User: A lone tyrosine sits among the aspartates, threonines and serines of a site on a bacterial LapB repeat-containing protein. I have an 84-residue minibinder for that site.

The target: AISYPKNSTVDSQQFYTDVNAATDDGSPITSDFDTVVDFSTAGNYTVTLNSVNSDGVEANPVTVTVTVE

The starting binder: SEAERRAFAERVRRMMAAIEGSPAVTTPEDLREALTPVWDELREAARRNPGLGPVVQTLMEELEELARRLKARVRAIEEARAQQ

Computed backbone of the complex, before any changes:
């Protein structure tokens, strides 16, 4: 879980750094952060992170709660 | 098959293009409602068919970029509305 102030200007790349999201093999991570988190409205948002490993297999999605306050 | 993967990617890209061109996406809720189904479909496709994993990853990267562009557009629209 992680919190940001209302009206923050955090993009997904900063979000990944903030939550220390990384893959073992350097494969990229994607998420619906920019789709679901509304920084103008206080609340709790569920963000799903996705990755595909070097063998082409989708890893199980991981969820993170993002709080805007 | 490769034909199935290509057809899938083309369909998803067409959906994303239609959303990007739509004037209906003007609020954060509109953005979430428009794109969440696409995220859901991509995750389900990779789960059901591991052979789609690499193409799904590429499409998710494209969708993330689209989301970023639409988020910026929505912010600009809301800022303009607040100045009236």
């Amino acid at each position: 879980a992680i919190s940001y102030p209302k009206n923050s200007t955090v993009d997904s790349q900063q979000f990944y750094t903030d939550v220390n999201a990384a893959t073992d093999d350097g494969s990229p991570i994607t998420s619906d952060f920019d789709t679901v988190v509304d920084f103008s409205t206080a609340g709790n948002y569920t963000v799903t992170l996705n990755s595909v490993n070097s063998d082409g297999v989708e890893a199980n999605p991981v969820t993170v709660t993002v709080t805007v306050e | 098959s490769e034909a199935e993967r290509r057809a899938f990617a083309e369909r998803v890209r067409r959906m994303m293009a239609a959303i990007e061109g739509s004037p209906a996406v003007t609020t954060p809720e509109d953005l979430r409602e428009a794109l969440t189904p696409v995220w859901d479909e991509l995750r389900e496709a990779a789960r059901r068919n591991p052979g789609l994993g690499p193409v799904v990853q590429t499409l998710m990267e494209e969708l993330e970029e689209l989301a970023r562009r639409l988020k910026a557009r929505v912010r600009a629209i809301e800022e303009a509305r607040a100045q009236q």

How do they meet?

Advisor: Every structure and outcome here is a prediction, with no affinity measurement behind it. The binder's second helix lies against the target around Asp32 and Thr35, while its third runs past target Val52, Thr30, Tyr16 and Asp34.

User: What about a candidate with leucine in place of Ala9 and arginine in place of Trp39?

Advisor: It underperforms in silico. Binder position 9, on the first helix, has no lasting target contact either way. Trp39, on the second, rests against target Ser31, Asp32 and Thr35 and hydrogen-bonds to Thr35. Arginine keeps only Asp32, bonding instead to target Asn50 and the Thr48 backbone. Losing the broad ring probably matters, though the mutations are not separated.

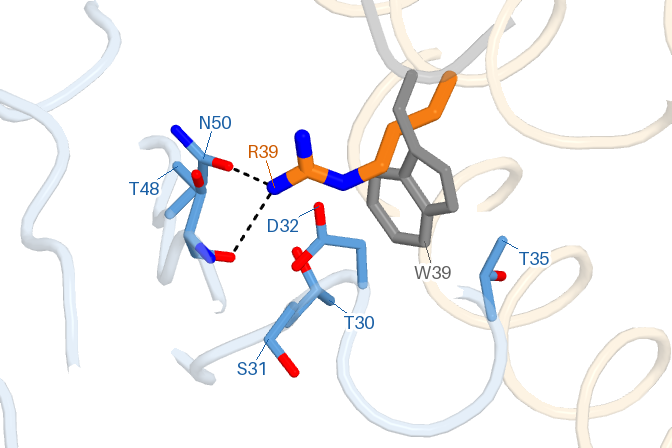
Arginine (orange) in place of Trp39 (gray), with target residues in blue, including Ser31, Asp32, Thr35 and Asn50. The close-ups each come from a single predicted structure, whose polar contacts are dashed; the text follows the consensus of the predictions, so the two can differ.

User: And asparagine in place of Met60?

Advisor: It is level with the start by the score. On the third helix, methionine touches target Thr30 and Asn50. The shorter asparagine reaches only Thr30, so that Asn50 contact seems dispensable.

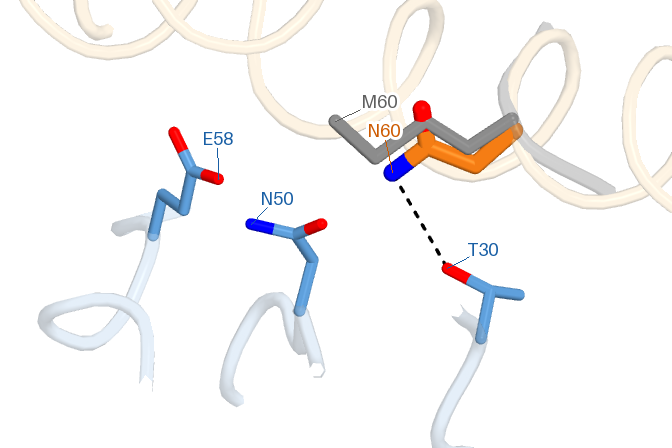
Asparagine in place of Met60, near target Thr30, Asn50 and Glu58.

User: Leucine in place of Pro54?

Advisor: This is expected neither to help nor to hurt. Either side chain meets target Gly56 from early in the third helix. Binder Arg32 loses touch with target Val36 at no apparent cost.

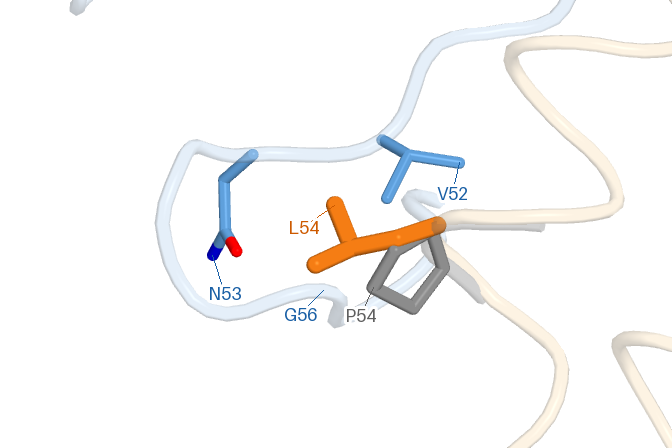
Leucine in place of Pro54, near target Val52, Asn53 and Gly56.

User: What does threonine in place of Gln57 do?

Advisor: Predicted binding stays about the same. This third-helix position still leans on target Val52, although the shorter threonine gives up glutamine's hydrogen bond to that residue's backbone.

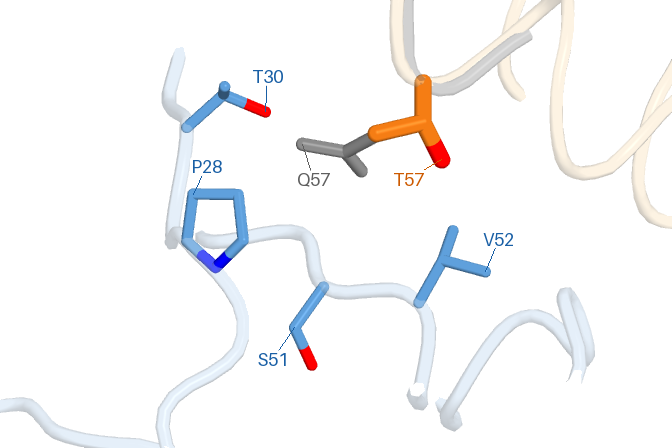
Threonine in place of Gln57, with target Pro28, Thr30, Ser51 and Val52.

User: Leucine in place of Arg43?

Advisor: The candidate ties in silico. From the second helix, arginine lies against target Thr48 and Asn50, and leucine retains Asn50. The charge appears unnecessary.

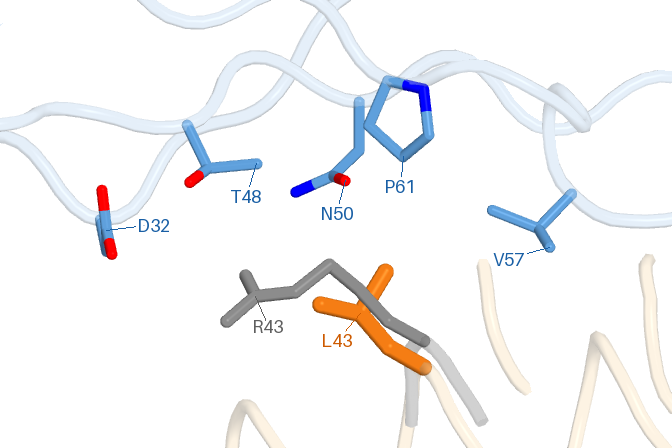
Leucine in place of Arg43, near target Asp32, Thr48 and Asn50.

User: How about alanine in place of Trp39?

Advisor: It is predicted to destabilize the complex greatly, and the binder can no longer be placed reliably. A methyl group cannot cover target Ser31, Asp32 and Thr35 or donate the indole's hydrogen bond, which suggests that tryptophan is an anchor.

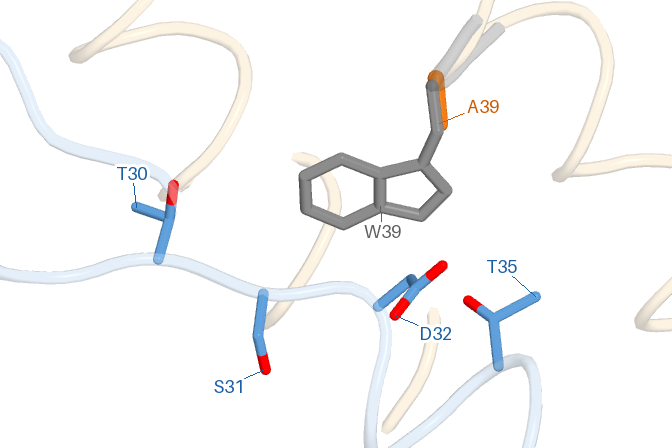
Alanine in place of Trp39, with target Thr30, Ser31, Asp32 and Thr35.

User: Glutamine in place of Thr36?

Advisor: Little changes by the score, so the starting design remains the current lead. This second-helix threonine only grazes target Thr35 and Val36, and glutamine adds an equally faint brush with Asp32.

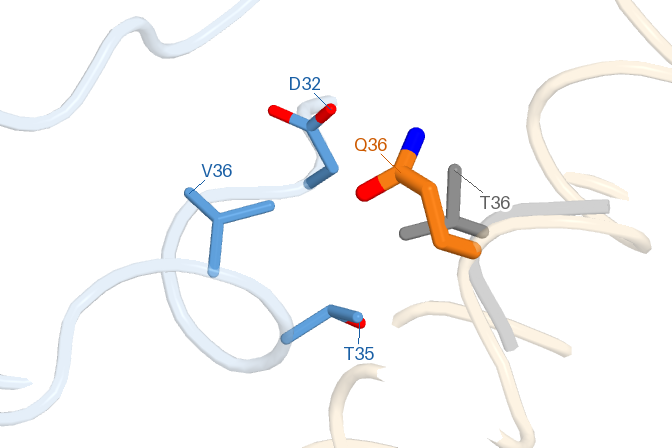
Glutamine in place of Thr36, near target Asp32, Thr35 and Val36.

User: And arginine in place of Met60?

Advisor: That is a better predicted binder and becomes the current lead. Arginine's long chain preserves methionine's contacts with target Thr30 and Asn50, while its positive tip forms a salt bridge with target Glu58. Since neutral asparagine brings no gain here, the charge is the likely benefit. Binder Gln57 also picks up target Ser51, and binder Arg43 lets go of target Thr48 and Asn50.

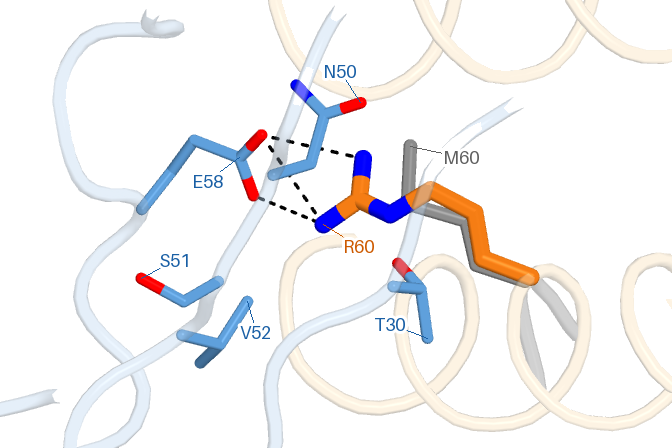
Arginine in place of Met60, with target Thr30, Asn50 and Glu58.

User: On this lead, what about leucine in place of Pro54?

Advisor: It is expected to hurt badly. Proline sits against target Gly56, but with leucine no trustworthy arrangement of the complex emerges. The same mutation is harmless alongside binder Met60, so tolerance can depend on the rest of the sequence. The contacts do not explain why.

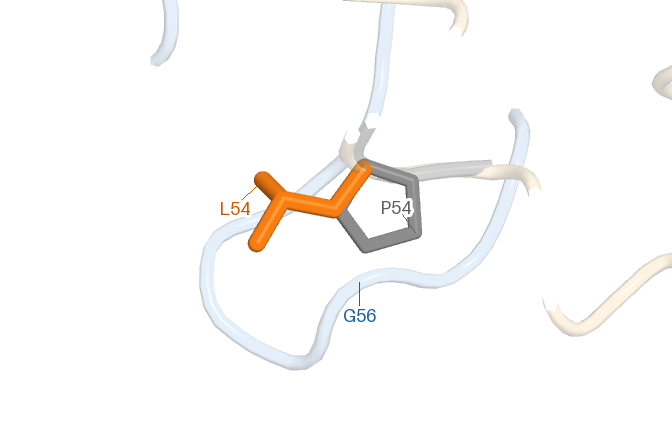
Leucine in place of Pro54, laid onto the earlier design's pose beside target Gly56.

User: Lysine in place of Leu31?

Advisor: This outperforms the current lead in silico and is carried forward with Arg60. Leucine, on the second helix, only skims target Asp34 and Thr35. Lysine settles against Thr35 and hydrogen-bonds to the Asp34 backbone, so a long donor seems to suit this polar patch. Binder Gln57 also gains a hydrogen bond to target Thr30.

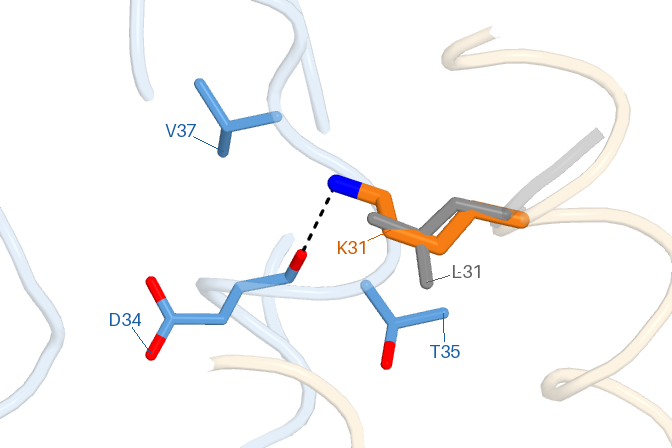
Lysine in place of Leu31, near target Asp34, Thr35 and Val37.

User: What happens with histidine in place of Glu64?

Advisor: The candidate is far inferior by the score, with no dependable docked position. From the third helix, glutamate touches target Thr30 and hydrogen-bonds to target Ser12, Tyr16 and the Ser31 backbone. A carboxylate can accept several hydrogen bonds at once, an arrangement that histidine's ring probably cannot reproduce.

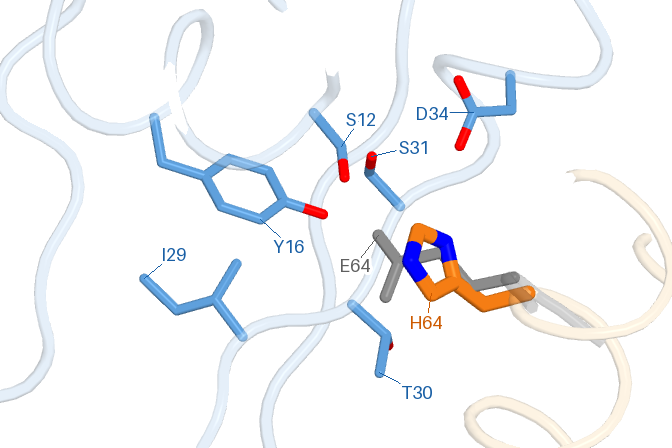
Histidine in place of Glu64, with target Ser12, Tyr16, Thr30 and Ser31.

User: Glutamine in place of Glu61, together with alanine in place of Gln83?

Advisor: The pair is predicted to stabilize the complex, and both join the current lead. Both lie on the third helix, where position 83 makes no lasting target contact. Gln61 keeps glutamate's contact with target Thr30 and adds target Pro28. Binder Gln57 gains a hydrogen bond to the target's Asn50 backbone, though binder Glu29 now approaches the like-charged target Asp38. Shedding a negative charge near an acidic target plausibly helps, but neither mutation is tested alone.

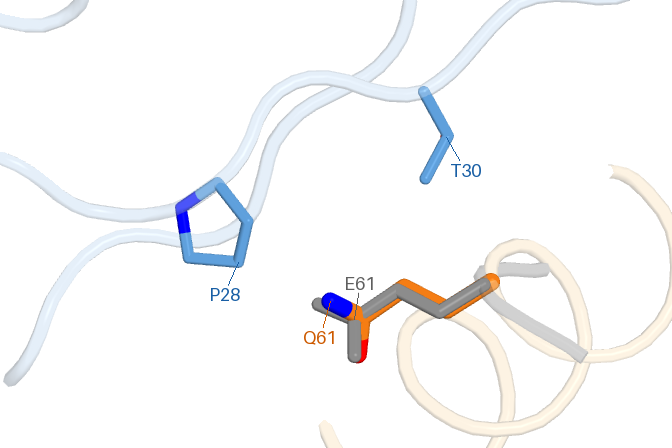
Glutamine in place of Glu61, beside target Pro28 and Thr30.

User: Glutamine in place of Arg47?

Advisor: It makes no real difference in silico and is not kept. Neither residue at this second-helix position engages the target consistently.

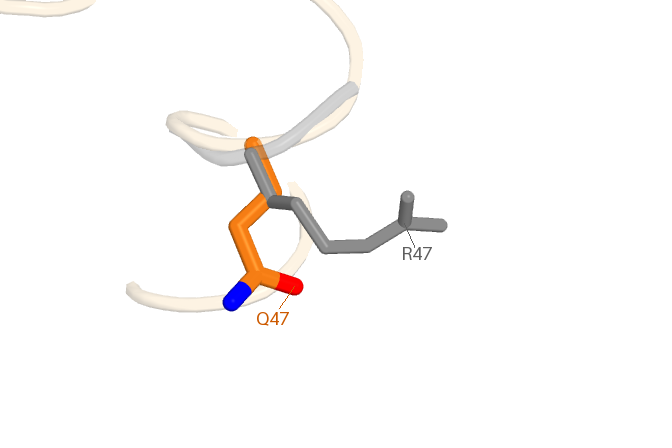
Glutamine in place of Arg47, with no target residue close enough to draw.

User: How does histidine in place of Lys31 fare?

Advisor: It is a much poorer predicted binder. Yet histidine keeps both the hydrogen bond to the target's Asp34 backbone and the contact with Thr35. Elsewhere, binder Glu64 loses its bond to the target's Ser31 backbone and nears the negative Asp34. That disturbance may contribute, but the local contacts do not account for the drop.

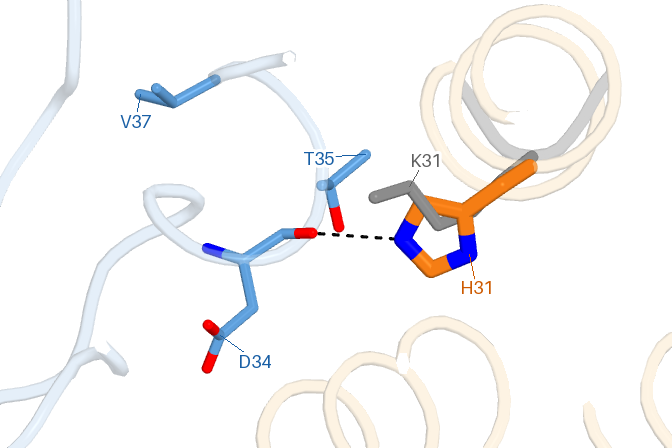
Histidine in place of Lys31, near target Asp34, Thr35 and Val37.

User: Lysine in place of Arg68?

Advisor: The two are comparable by the score, and arginine stays. On the third helix, it hydrogen-bonds to target Ser12 and forms a salt bridge with target Asp34, whereas lysine simply rests against Asp34. Binder Glu64 again nears that aspartate, so this proximity alone seems tolerable.

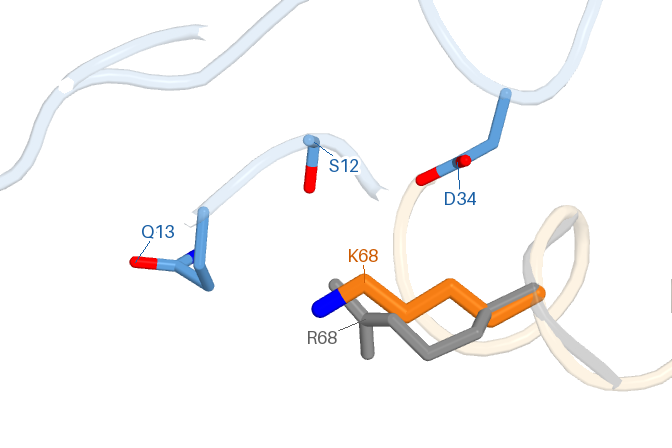
Lysine in place of Arg68, with target Ser12, Gln13 and Asp34.

User: And arginine in place of Leu35, with glycine in place of Arg75?

Advisor: This candidate underperforms severely in silico. On the second helix, Arg35 keeps leucine's contact with target Thr35 and adds a hydrogen bond, but binder Lys31 loses Thr35 and binder Pro28 loses target Asp38. Glycine gives up a glancing contact with target Thr9 and may loosen the third helix. Crowding at Thr35, helix flexibility or both could be responsible.

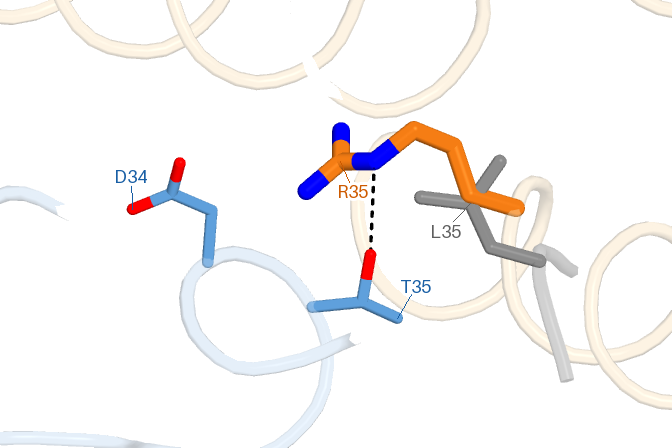
Arginine in place of Leu35, beside target Asp34 and Thr35.

User: Which design comes out best overall?

Advisor: The one carrying Lys31, Arg60, Gln61 and Ala83 is far superior to the start by the score, with a confidently predicted interface.

Its sequence: SEAERRAFAERVRRMMAAIEGSPAVTTPEDKREALTPVWDELREAARRNPGLGPVVQTLRQELEELARRLKARVRAIEEARAAQ

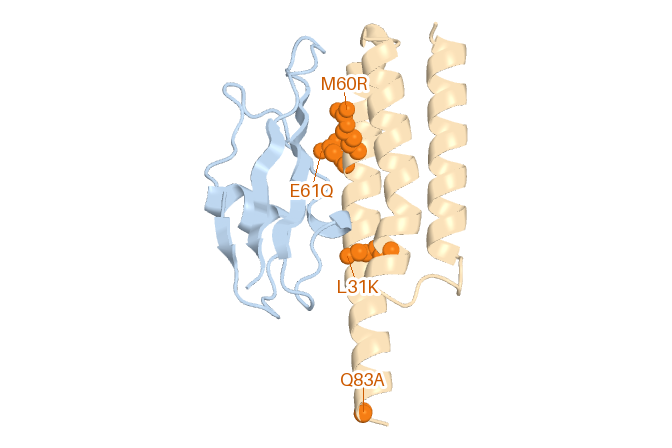
The whole final complex, with the target pale blue, the binder pale orange and side chains that differ from the start as orange spheres.

User: What does this target want from a binder?

Advisor: The predictions favor two anchors: a broad, hydrogen-bonding aromatic, Trp39, over target Ser31, Asp32 and Thr35, and a carboxylate, Glu64, reaching target Ser12, Tyr16 and Ser31. Around them they favor long, positive side chains, with Arg60 pairing with target Glu58 and Lys31 bonding to the target's Asp34 backbone. Binder Arg68 and Lys71 also pair with Asp34, while the neutral amides Gln57 and Gln61 cover the target loop around Thr30.

Binder positions 36, 43, 47, 57 and 68 each tolerate the one substitution tried. The predictions argue against alanine at 39, histidine at 31 or 64, and leucine at 54 once Arg60 is present. Arginine at 35 or 39 and glycine at 75 are also suspect, though each is seen only alongside another mutation.